# Reading an antibody interface on an Aha1-like domain

The antibody Fv studied here covered a helical face of its target, together with neighboring loops and strands, a surface that mixes charged, aromatic and aliphatic side chains. The target was an Activator of Hsp90 ATPase homologue 1/2-like C-terminal domain-containing protein from Actinomycetes.

Target sequence: MHVSAETVVPAPPGRVWELVTTPEGFARWYAFGGATIDLRPGGTMALRWDEHGVSAARVVDVQEGRLWSFRWEPGPGALVEISLLPAADGTDVRIVESGDLEDPGLSEMAWQSALGLLRDLALRED

Starting heavy and light variable domains: VH: EVQLVESGGGLVKPGGSLRLSCAASGFPFRRYDMNWVRQAPGKGLEWVGRINNEVSDGPTDYAAPVKGRFTISRDDSKNTLYLQMNSLKSEDTAVYYCTTMGYFGPPHILEDYWGQGTLVTVSS VL: QSVLTQPPSVSGAPGQRVTISCTGSSSNSGDLVVFYWYQQLPGTAPKLIIYGKNKRPSGVPDRFSASKSGPSASLAITGLQAEDEADYYCQSYDSSSSKEAVFGTGTKVTVL

Predicted complex (target, then binder):
């Protein structure tokens, strides 16, 4: 089974790619407790949810500037794919999570909420 | 320490209006979808509605009995959730809770925060 | 509109196992994959005790467990203790709108 969420982020694809692939970017819209990401196939990941927990994952695929994916650990874990497509007013970001999902409906709502924060981050002027 | 503190409850006549506030502290309020849940005295829990986290004009959803009469809003600069209640009925008499209601970030992390509630009594 | 029906009360002696059913209408079948369970001690706000398929938040003892079969869910409390005396609510999302939360009618657990 799978769930998906999608939004248009009002920023160029290169900036959006940085926000969705780097530890510094991930910490601003999703892994607010910090992240480590070895962005290469087989690379390890740790995503921190403030002081409430840490999730381990492993990078599966990287197509620079276009798509990357990771799988939650320990296995078998759900696969998360993040893909970018240029759009007229920014970058179309799509997240698909697939596998044996514990709570598909809530996972979809959580990804929509996370993408809302990514969009809001791009809209804000510091 | 996480706190959610509701205020603004009281006695109001049918057809009247009342605005509830929920002051949040101890967590990054702007990141969370927020809910109102009510409980009539001696009765069960009833979900009232939800407002999504900070997206411009964040989407809201409402239970059928309150749709068109109640409006949820938030002010992230003040860490405050609001419930505007209009055209109040005796059936709206309840303790009103503000809550994250099991916020679900990543698939296996869950945050569940609730306030103490504030009593709204709709009586002639 | 969706309704989640629970028995009004169940009781058991200390150490026994009790179960609480939560049954949805046809609009709650199939599309409602997961049921949540809340405990409400007298005079307090509700507390989440079961999420996901059968996950427990930190601090919730493993004698609380849950299962689901179609539109029906069940909470089990094994090794019943006096502090388990409370009201219990199931909760899910309405299958006609995945965004609307629905609470069950509630069950009072009495420890004899």
């Amino acid at each position: 089974m799978h769930v998906s969420a999608e939004t248009v982020v009002p920023a160029p694809p290169g900036r959006v790619w940085e926000l969705v692939t780097t530890p510094e970017g991930f910490a601003r819209w999703y892994a607010f407790g910090g992240a480590t990401i070895d962005l290469r196939p087989g690379g390890t990941m740790a995503l921190r949810w403030d002081e409430h927990g840490v999730s381990a994952a492993r990078v599966v695929d990287v197509q620079e500037g276009r798509l990357w994916s990771f799988r939650w650990e320990p296995g078998p874990g759900a696969l998360v794919e993040i893909s970018l497509l240029p759009a007229a007013d920014g970058t179309d970001v799509r997240i698909v999570e697939s596998g044996d999902l514990e709570d598909p409906g809530l996972s979809e709502m959580a990804w929509q909420s996370a993408l809302g924060l990514l969009r809001d981050l791009a809209l804000r002027e510091d | 320490e996480v706190q959610l503190v509701e205020s603004g409850g009281g006695l109001v006549k049918p057809g009247g209006s009342l605005r509830l506030s929920c002051a949040a502290s101890g967590f990054p309020f702007r990141r969370y979808d927020m809910n109102w849940v009510r409980q009539a005295p001696g009765k069960g829990l009833e979900w009232v509605g939800r407002i999504n986290n900070e997206v411009s004009d964040g989407p809201t959803d409402y239970a059928a009995p309150v749709k068109g009469r109640f409006t949820i809003s938030r002010d992230d600069s003040k860490n405050t959730l609001y419930l505007q209640m209009n055209s109040l009925k005796s059936e709206d008499t309840a303790v009103y809770y503000c809550t994250t209601m099991g916020y679900f970030g990543p698939p296996h992390i869950l945050e569940d925060y609730w306030g103490q509630g504030t009593l709204v009594t709709v009586s002639s | 509109q969706s309704v989640l029906t629970q028995p009004p009360s169940v009781s058991g002696a200390p150490g026994q196992r009790v179960t609480i059913s939560c049954t949805g209408s046809s609009s709650n079948s199939g599309d409602l994959v997961v049921f949540y369970w809340y405990q409400q001690l007298p005079g307090t706000a509700p507390k989440l005790i079961i999420y996901g398929k059968n996950k427990r938040p930190s601090g919730v003892p493993d004698r609380f467990s849950a299962s689901k079969s179609g539109p029906s869910a069940s909470l089990a409390i094994t090794g019943l203790q006096a502090e388990d005396e409370a009201d219990y609510y199931c909760q899910s999302y309405d299958s006609s709108s995945s965004k609307e939360a629905v609470f069950g009618t509630g069950t009072k657990v009495t420890v004899l």

All structures and outcomes below were computed, and none was checked by experiment. Numbering runs sequentially along each chain, without a standard antibody scheme. Each mutant was built from, and compared with, the current lead, which at first was the starting design.

## 1. Light Y93W

Light Y93W was predicted to be neutral. Tyr93, in CDR-L3, packed against target Met109, and tryptophan did the same, so the larger ring apparently added little. Elsewhere, heavy Arg30 gained a salt bridge to target Asp120. The starting design remained the current lead.

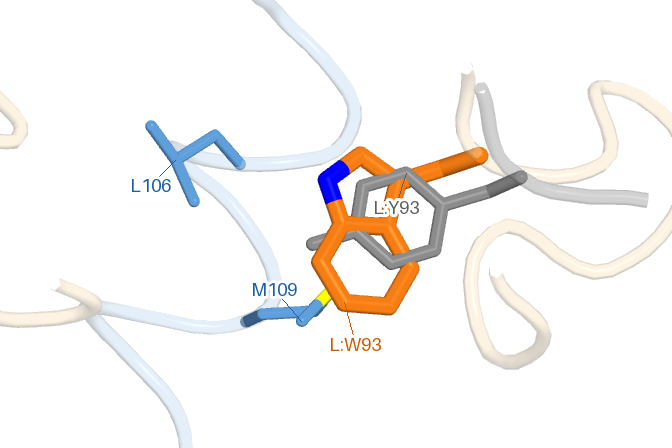
Light Y93W beside target Leu106 and Met109, with the old side chain gray, the new one orange and target residues blue. Throughout, dashed lines are the polar contacts of just the one model drawn; some don't hold up in repeat predictions, and the text doesn't count them.

## 2. Light L32R

Predicted affinity increased with light L32R. Leu32, in CDR-L1, had made no lasting contact, whereas arginine packed against target Pro104 and formed a salt bridge with Glu108. Its length and positive charge probably turned an idle position into a useful one. The bridge from heavy Arg30 to target Asp120 also appeared, but it had brought no clear gain in the previous mutant. L32R was carried forward.

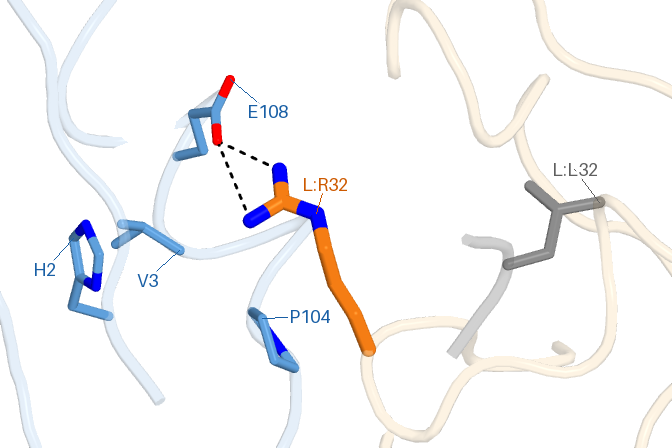
Light L32R with target His2, Val3, Pro104 and Glu108, the old binder superimposed on the new pose.

## 3. Heavy P28D

Heavy P28D left computed binding essentially unchanged. Pro28, in CDR-H1, only grazed target Asp50, and aspartate made no steady contact, which suggests a peripheral position. Heavy Arg30 lost its bridge to target Asp120 at no evident cost. The mutation was not kept.

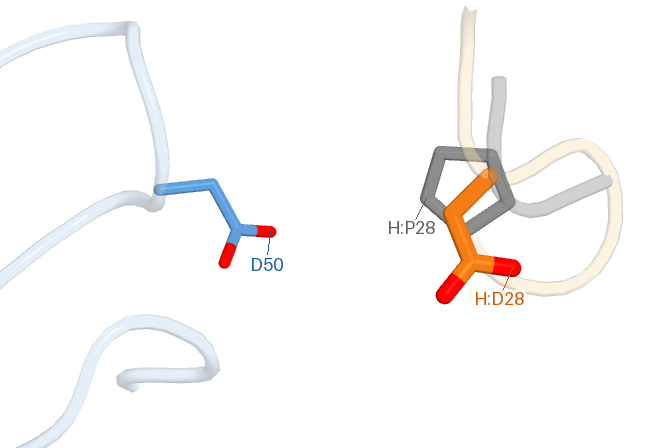
Heavy P28D near target Asp50.

## 4. Heavy N53H

Heavy N53H was a poorer predicted binder. Like the original asparagine in CDR-H2, histidine hydrogen-bonded to the backbone of target Ser113 and packed against Ser113 and Leu117. The losses lay elsewhere: the hydrogen bond from heavy Asp33 to target Ser113, and the bridge from heavy Arg30 to target Asp120. The bulkier ring may have disturbed its neighbors' fit against the helix. Asn53 stayed.

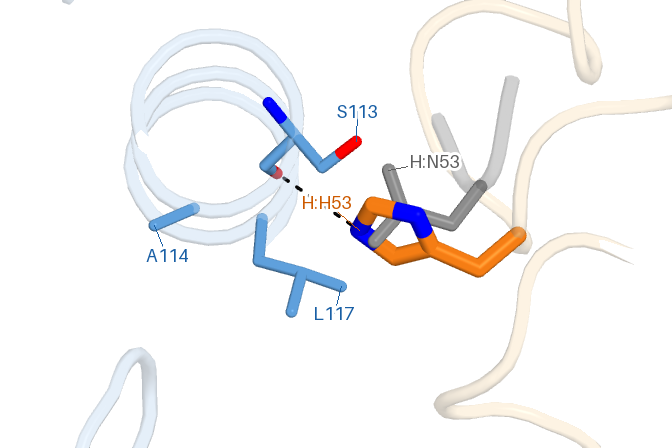
Heavy N53H against target Ser113, Ala114 and Leu117.

## 5. Heavy R31M/Y103F and light G52L

Computed binding fell sharply for heavy R31M/Y103F with light G52L. The mutant could not be placed reliably on the target, so only the old contacts could be read. Heavy Arg31 had packed against target Phe32 and formed a salt bridge with Asp50. Heavy Tyr103 had packed against target Leu106 and Ala110 and hydrogen-bonded to Ser113, while light Gly52 lay just within reach of target Glu102 and Asp103.

The mutations removed a charge and a hydroxyl and added bulk where there had been no side chain. Any of these could have mattered, and all three were discarded.

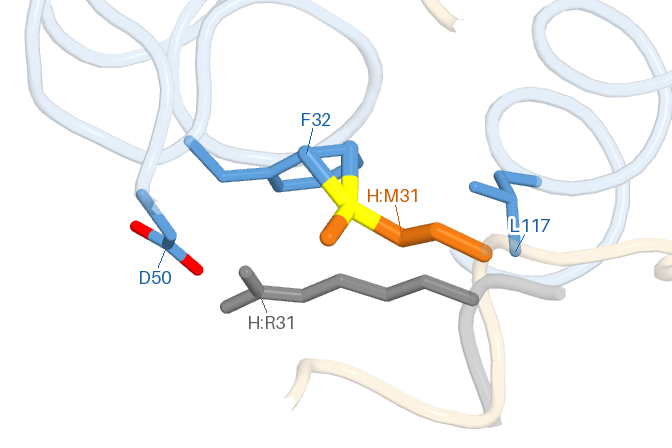
Heavy R31M with target Phe32, Asp50 and Leu117.

## 6. Heavy E54N

Heavy E54N proved superior by the score. Both side chains packed against target Gly116, so the direct contacts did not explain the gain. In the starting design, however, this CDR-H2 glutamate had lain close to target Asp120. A neutral amide plausibly relieved repulsion between the two acids. This mutant became the current lead.

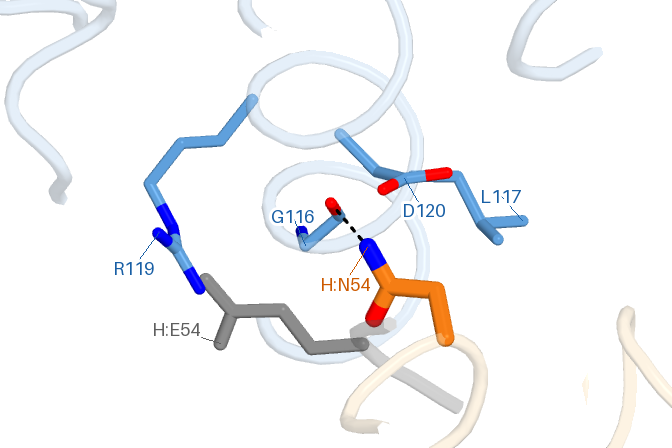
Heavy E54N beside target Gly116, Leu117, Arg119 and Asp120.

## 7. Heavy H108G/I109E/D112M

Computed binding went up with heavy H108G/I109E/D112M, all in CDR-H3. His108 had no steady contact in the current lead, and glycine only brushed target Leu106. Ile109 had packed against target Trp49 and His52, contacts that glutamate gave up. Neither residue at position 112 engaged the target. In addition, heavy Asn53 lost its backbone hydrogen bond and packing with target Ser113, and heavy Tyr103 lost its packing on target Leu106.

These contacts offered no explanation for the improvement. A change in the loop's preferred shape was possible, but no single mutation could be credited. All three were carried forward.

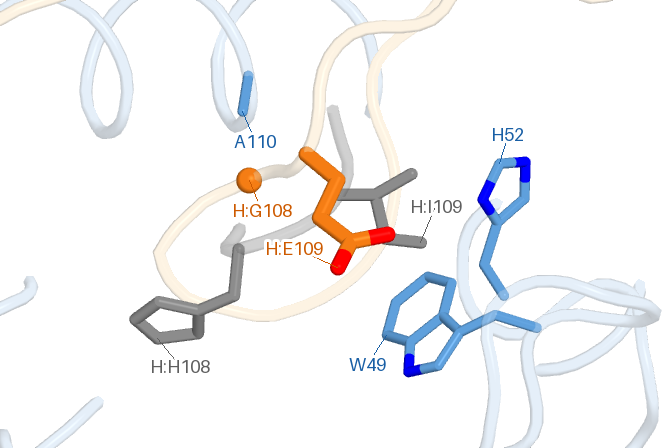
Heavy I109E and H108G with target Trp49, His52 and Ala110.

## 8. Heavy N54M/P106I and light Y36L

The combination of heavy N54M/P106I and light Y36L was predicted to be neutral. Heavy Asn54 had hydrogen-bonded to the backbone of target Gly116 and packed against Gly116 and Asp120; methionine packed against Gly116 and Arg119. Isoleucine at heavy 106 kept proline's contact with target Trp49. Light Tyr36 had only skimmed target Leu106 and Met109, and leucine made no lasting contact.

The pose shifted. Heavy Arg31 gained packing on target Leu117, heavy Tyr103 hydrogen-bonded to the backbone of target Leu106, and the backbone of heavy Phe104 bonded to target His52, which heavy Glu111 released. Gains and losses may have cancelled, and the current lead was unchanged.

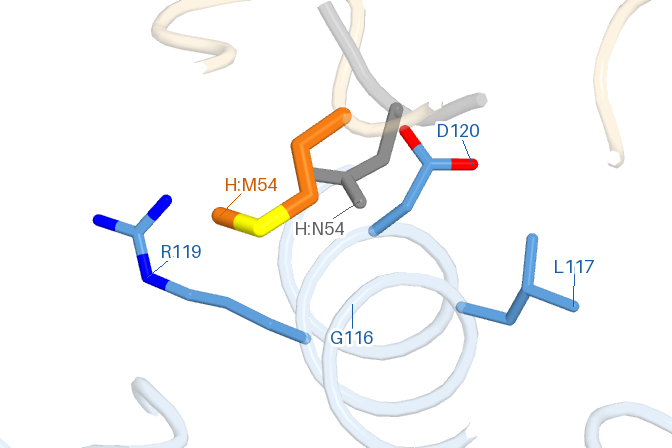
Heavy N54M beside target Gly116, Leu117, Arg119 and Asp120.

## 9. Heavy N53V and light D31Y/G52Y

Heavy N53V with light D31Y/G52Y was a much poorer predicted binder. Valine packed against target Ser113 and Leu117 but could not supply asparagine's hydrogen bond to Ser113. Light Asp31 had been in marginal contact with target Met1, Pro104 and Gly105, and its replacement packed against Met1. Light Gly52 had grazed target Asp103 and Leu106, whereas tyrosine pressed against both and against Glu102. Heavy Asn54 lost its packing on target Gly116.

Added packing thus did not ensure a better result. The lost hydrogen bond or crowding at light 52 could have been responsible, but neither was isolated. None of the mutations was retained.

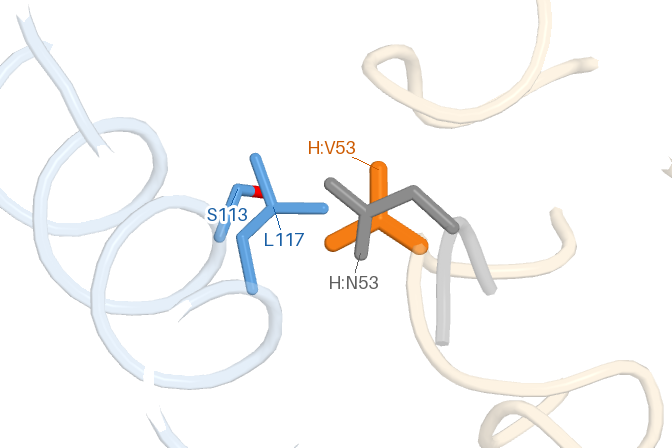
Heavy N53V against target Ser113 and Leu117.

## 10. Heavy R31L

On its own, heavy R31L was predicted to be strongly deleterious. Leucine preserved the packing on target Phe32 but could not form the salt bridge to Asp50. Heavy Asn54 also lost contact with target Gly116, and heavy Arg30 moved away from the like-charged target Arg124. The likeliest reading was that position 31 needed its charge as well as its hydrocarbon stem, consistent with the earlier mutant containing R31M. Arg31 was retained.

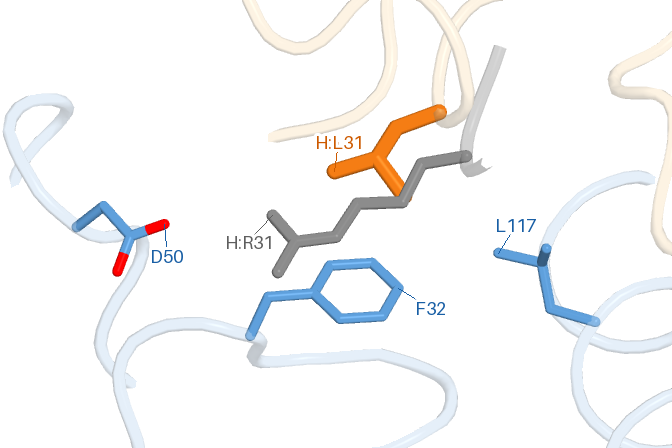
Heavy R31L with target Phe32, Asp50 and Leu117.

## 11. Heavy Y103M/P107T and light K55Y

Predicted affinity decreased steeply with heavy Y103M/P107T and light K55Y, and no dependable pose emerged. In the current lead, heavy Tyr103 lay against target Met109, Ala110 and Ser113, while heavy Pro107 had no steady contact. Light Lys55, in CDR-L2, formed salt bridges with target Glu102 and Asp103 and packed against Asp103 and Leu106.

Losing the ring on the helix, the charge beside the acidic loop or the rigidity of proline might each have contributed. The mutant was set aside.

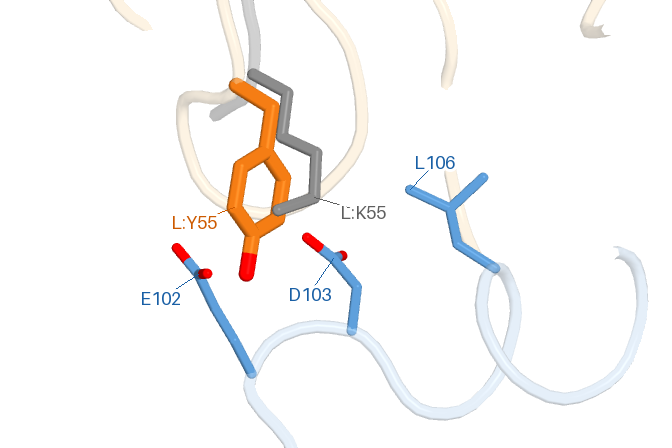
Light K55Y with target Glu102, Asp103 and Leu106, the mutant superimposed on the earlier design's pose.

## 12. Heavy M101I/F104L

Heavy M101I/F104L was predicted to be beneficial. Neither methionine nor isoleucine at 101 made steady contact, and leucine at 104 packed against target Phe32 as phenylalanine had. Heavy Asn53 regained its hydrogen bond to the backbone of target Ser113, and light Asp31 gained packing on target Met1. The pair may have let CDR-H3 seat more comfortably, although their separate effects were unknown. Both joined the current lead.

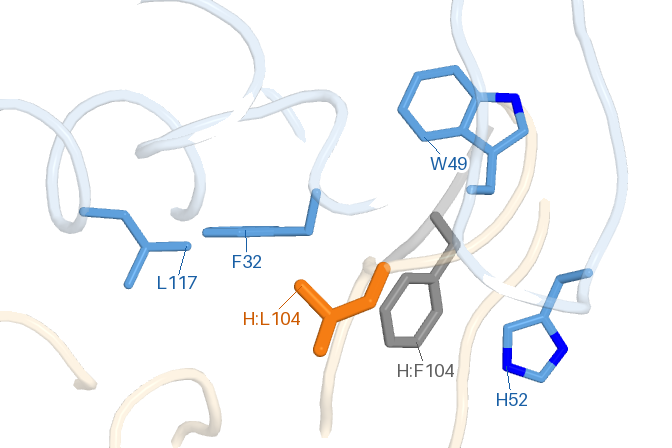
Heavy F104L among target Phe32, Trp49, His52 and Leu117.

## 13. Heavy M112D and light R32L

Heavy M112D with light R32L, restoring two starting residues, was far inferior by the score. Heavy 112 again made no steady contact in either form. Light Arg32 had hydrogen-bonded to the backbone of target His2 and formed a salt bridge with Glu108; leucine merely packed against Met1 and Pro104.

The pose moved. Heavy Asp33 gained a hydrogen bond to target Ser113, and light Val34 and Tyr36 engaged target Asp103. Meanwhile heavy Arg30, Tyr103 and Leu104 lost contacts with target Asp120, Ser113 and Phe32, respectively. The result agreed with the earlier gain from L32R alone, though M112D could have shared the blame. Neither reversion was kept.

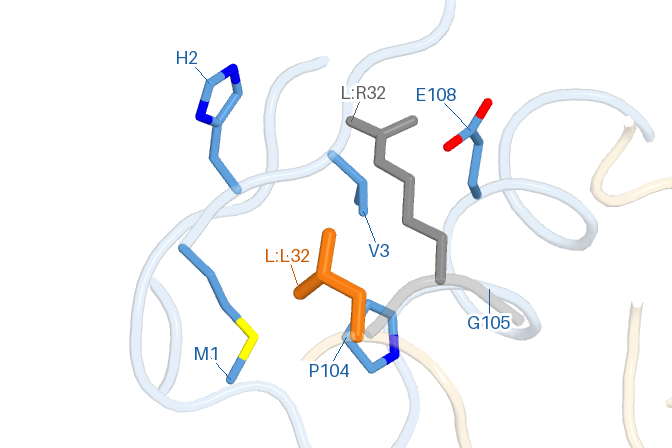
Light R32L with target Met1, His2, Val3, Pro104, Gly105 and Glu108.

## 14. Heavy R30W

With heavy R30W, computed binding went down. Arg30 had formed a salt bridge with target Asp120 while packing against the like-charged Arg124. Tryptophan instead packed against target Phe32 and Leu117. Heavy Leu104 lost its own contact with Phe32, heavy Asn53 lost its backbone hydrogen bond to target Ser113, and light Asp31 left target Met1. Since the Asp120 bridge had come and gone before with little effect, displacement of neighbors by the large ring may have mattered more. Arg30 stayed.

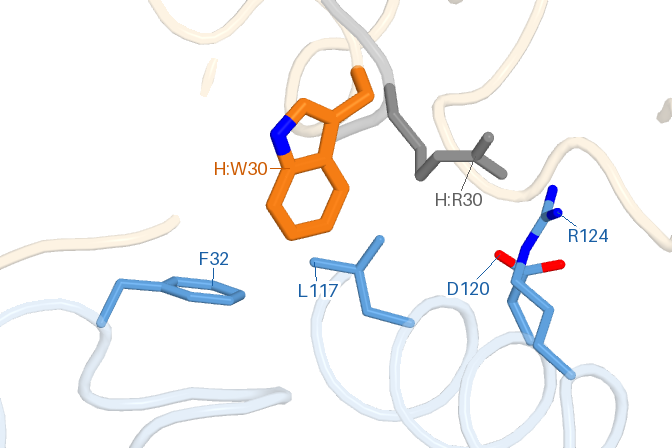
Heavy R30W with target Phe32, Leu117, Asp120 and Arg124.

## The best design and what the target favored

The best design was mutant 12, carrying heavy E54N/M101I/F104L/H108G/I109E/D112M and light L32R. It was a far better predicted binder than the start, with a confidently modelled interface.

Final sequences: VH: EVQLVESGGGLVKPGGSLRLSCAASGFPFRRYDMNWVRQAPGKGLEWVGRINNNVSDGPTDYAAPVKGRFTISRDDSKNTLYLQMNSLKSEDTAVYYCTTIGYLGPPGELEMYWGQGTLVTVSS VL: QSVLTQPPSVSGAPGQRVTISCTGSSSNSGDRVVFYWYQQLPGTAPKLIIYGKNKRPSGVPDRFSASKSGPSASLAITGLQAEDEADYYCQSYDSSSSKEAVFGTGTKVTVL

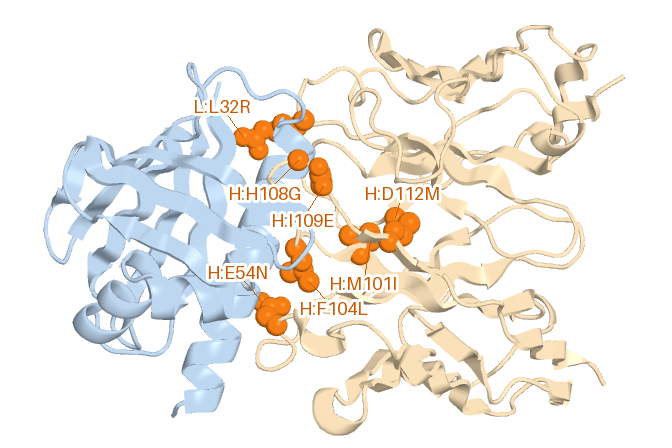
The whole final complex, with the target pale blue, the binder pale orange and side chains that differ from the start as orange spheres.

The predictions favored positive side chains facing the target's acids. The clearest cases were heavy Arg31 at target Asp50 and light Arg32 at target Glu108. Light Lys55 paired with target Glu102 and Asp103, though it was never tested alone. Along the helix, the predictions favored a small polar residue at heavy 53 for target Ser113 and an uncharged one at heavy 54, near target Asp120.

Nonpolar packing completed the interface: heavy Tyr103 on target Met109 and Ala110, heavy Leu104 on target Phe32, heavy Pro106 and Pro107 on target Trp49, and an aromatic residue at light 93 on target Met109.

The changes to avoid were hydrophobic replacements for the salt-bridging residues and rings at heavy 30 or 53. Replacing heavy Tyr103 or enlarging light Gly52 also looked risky, although that evidence came only from combined mutations.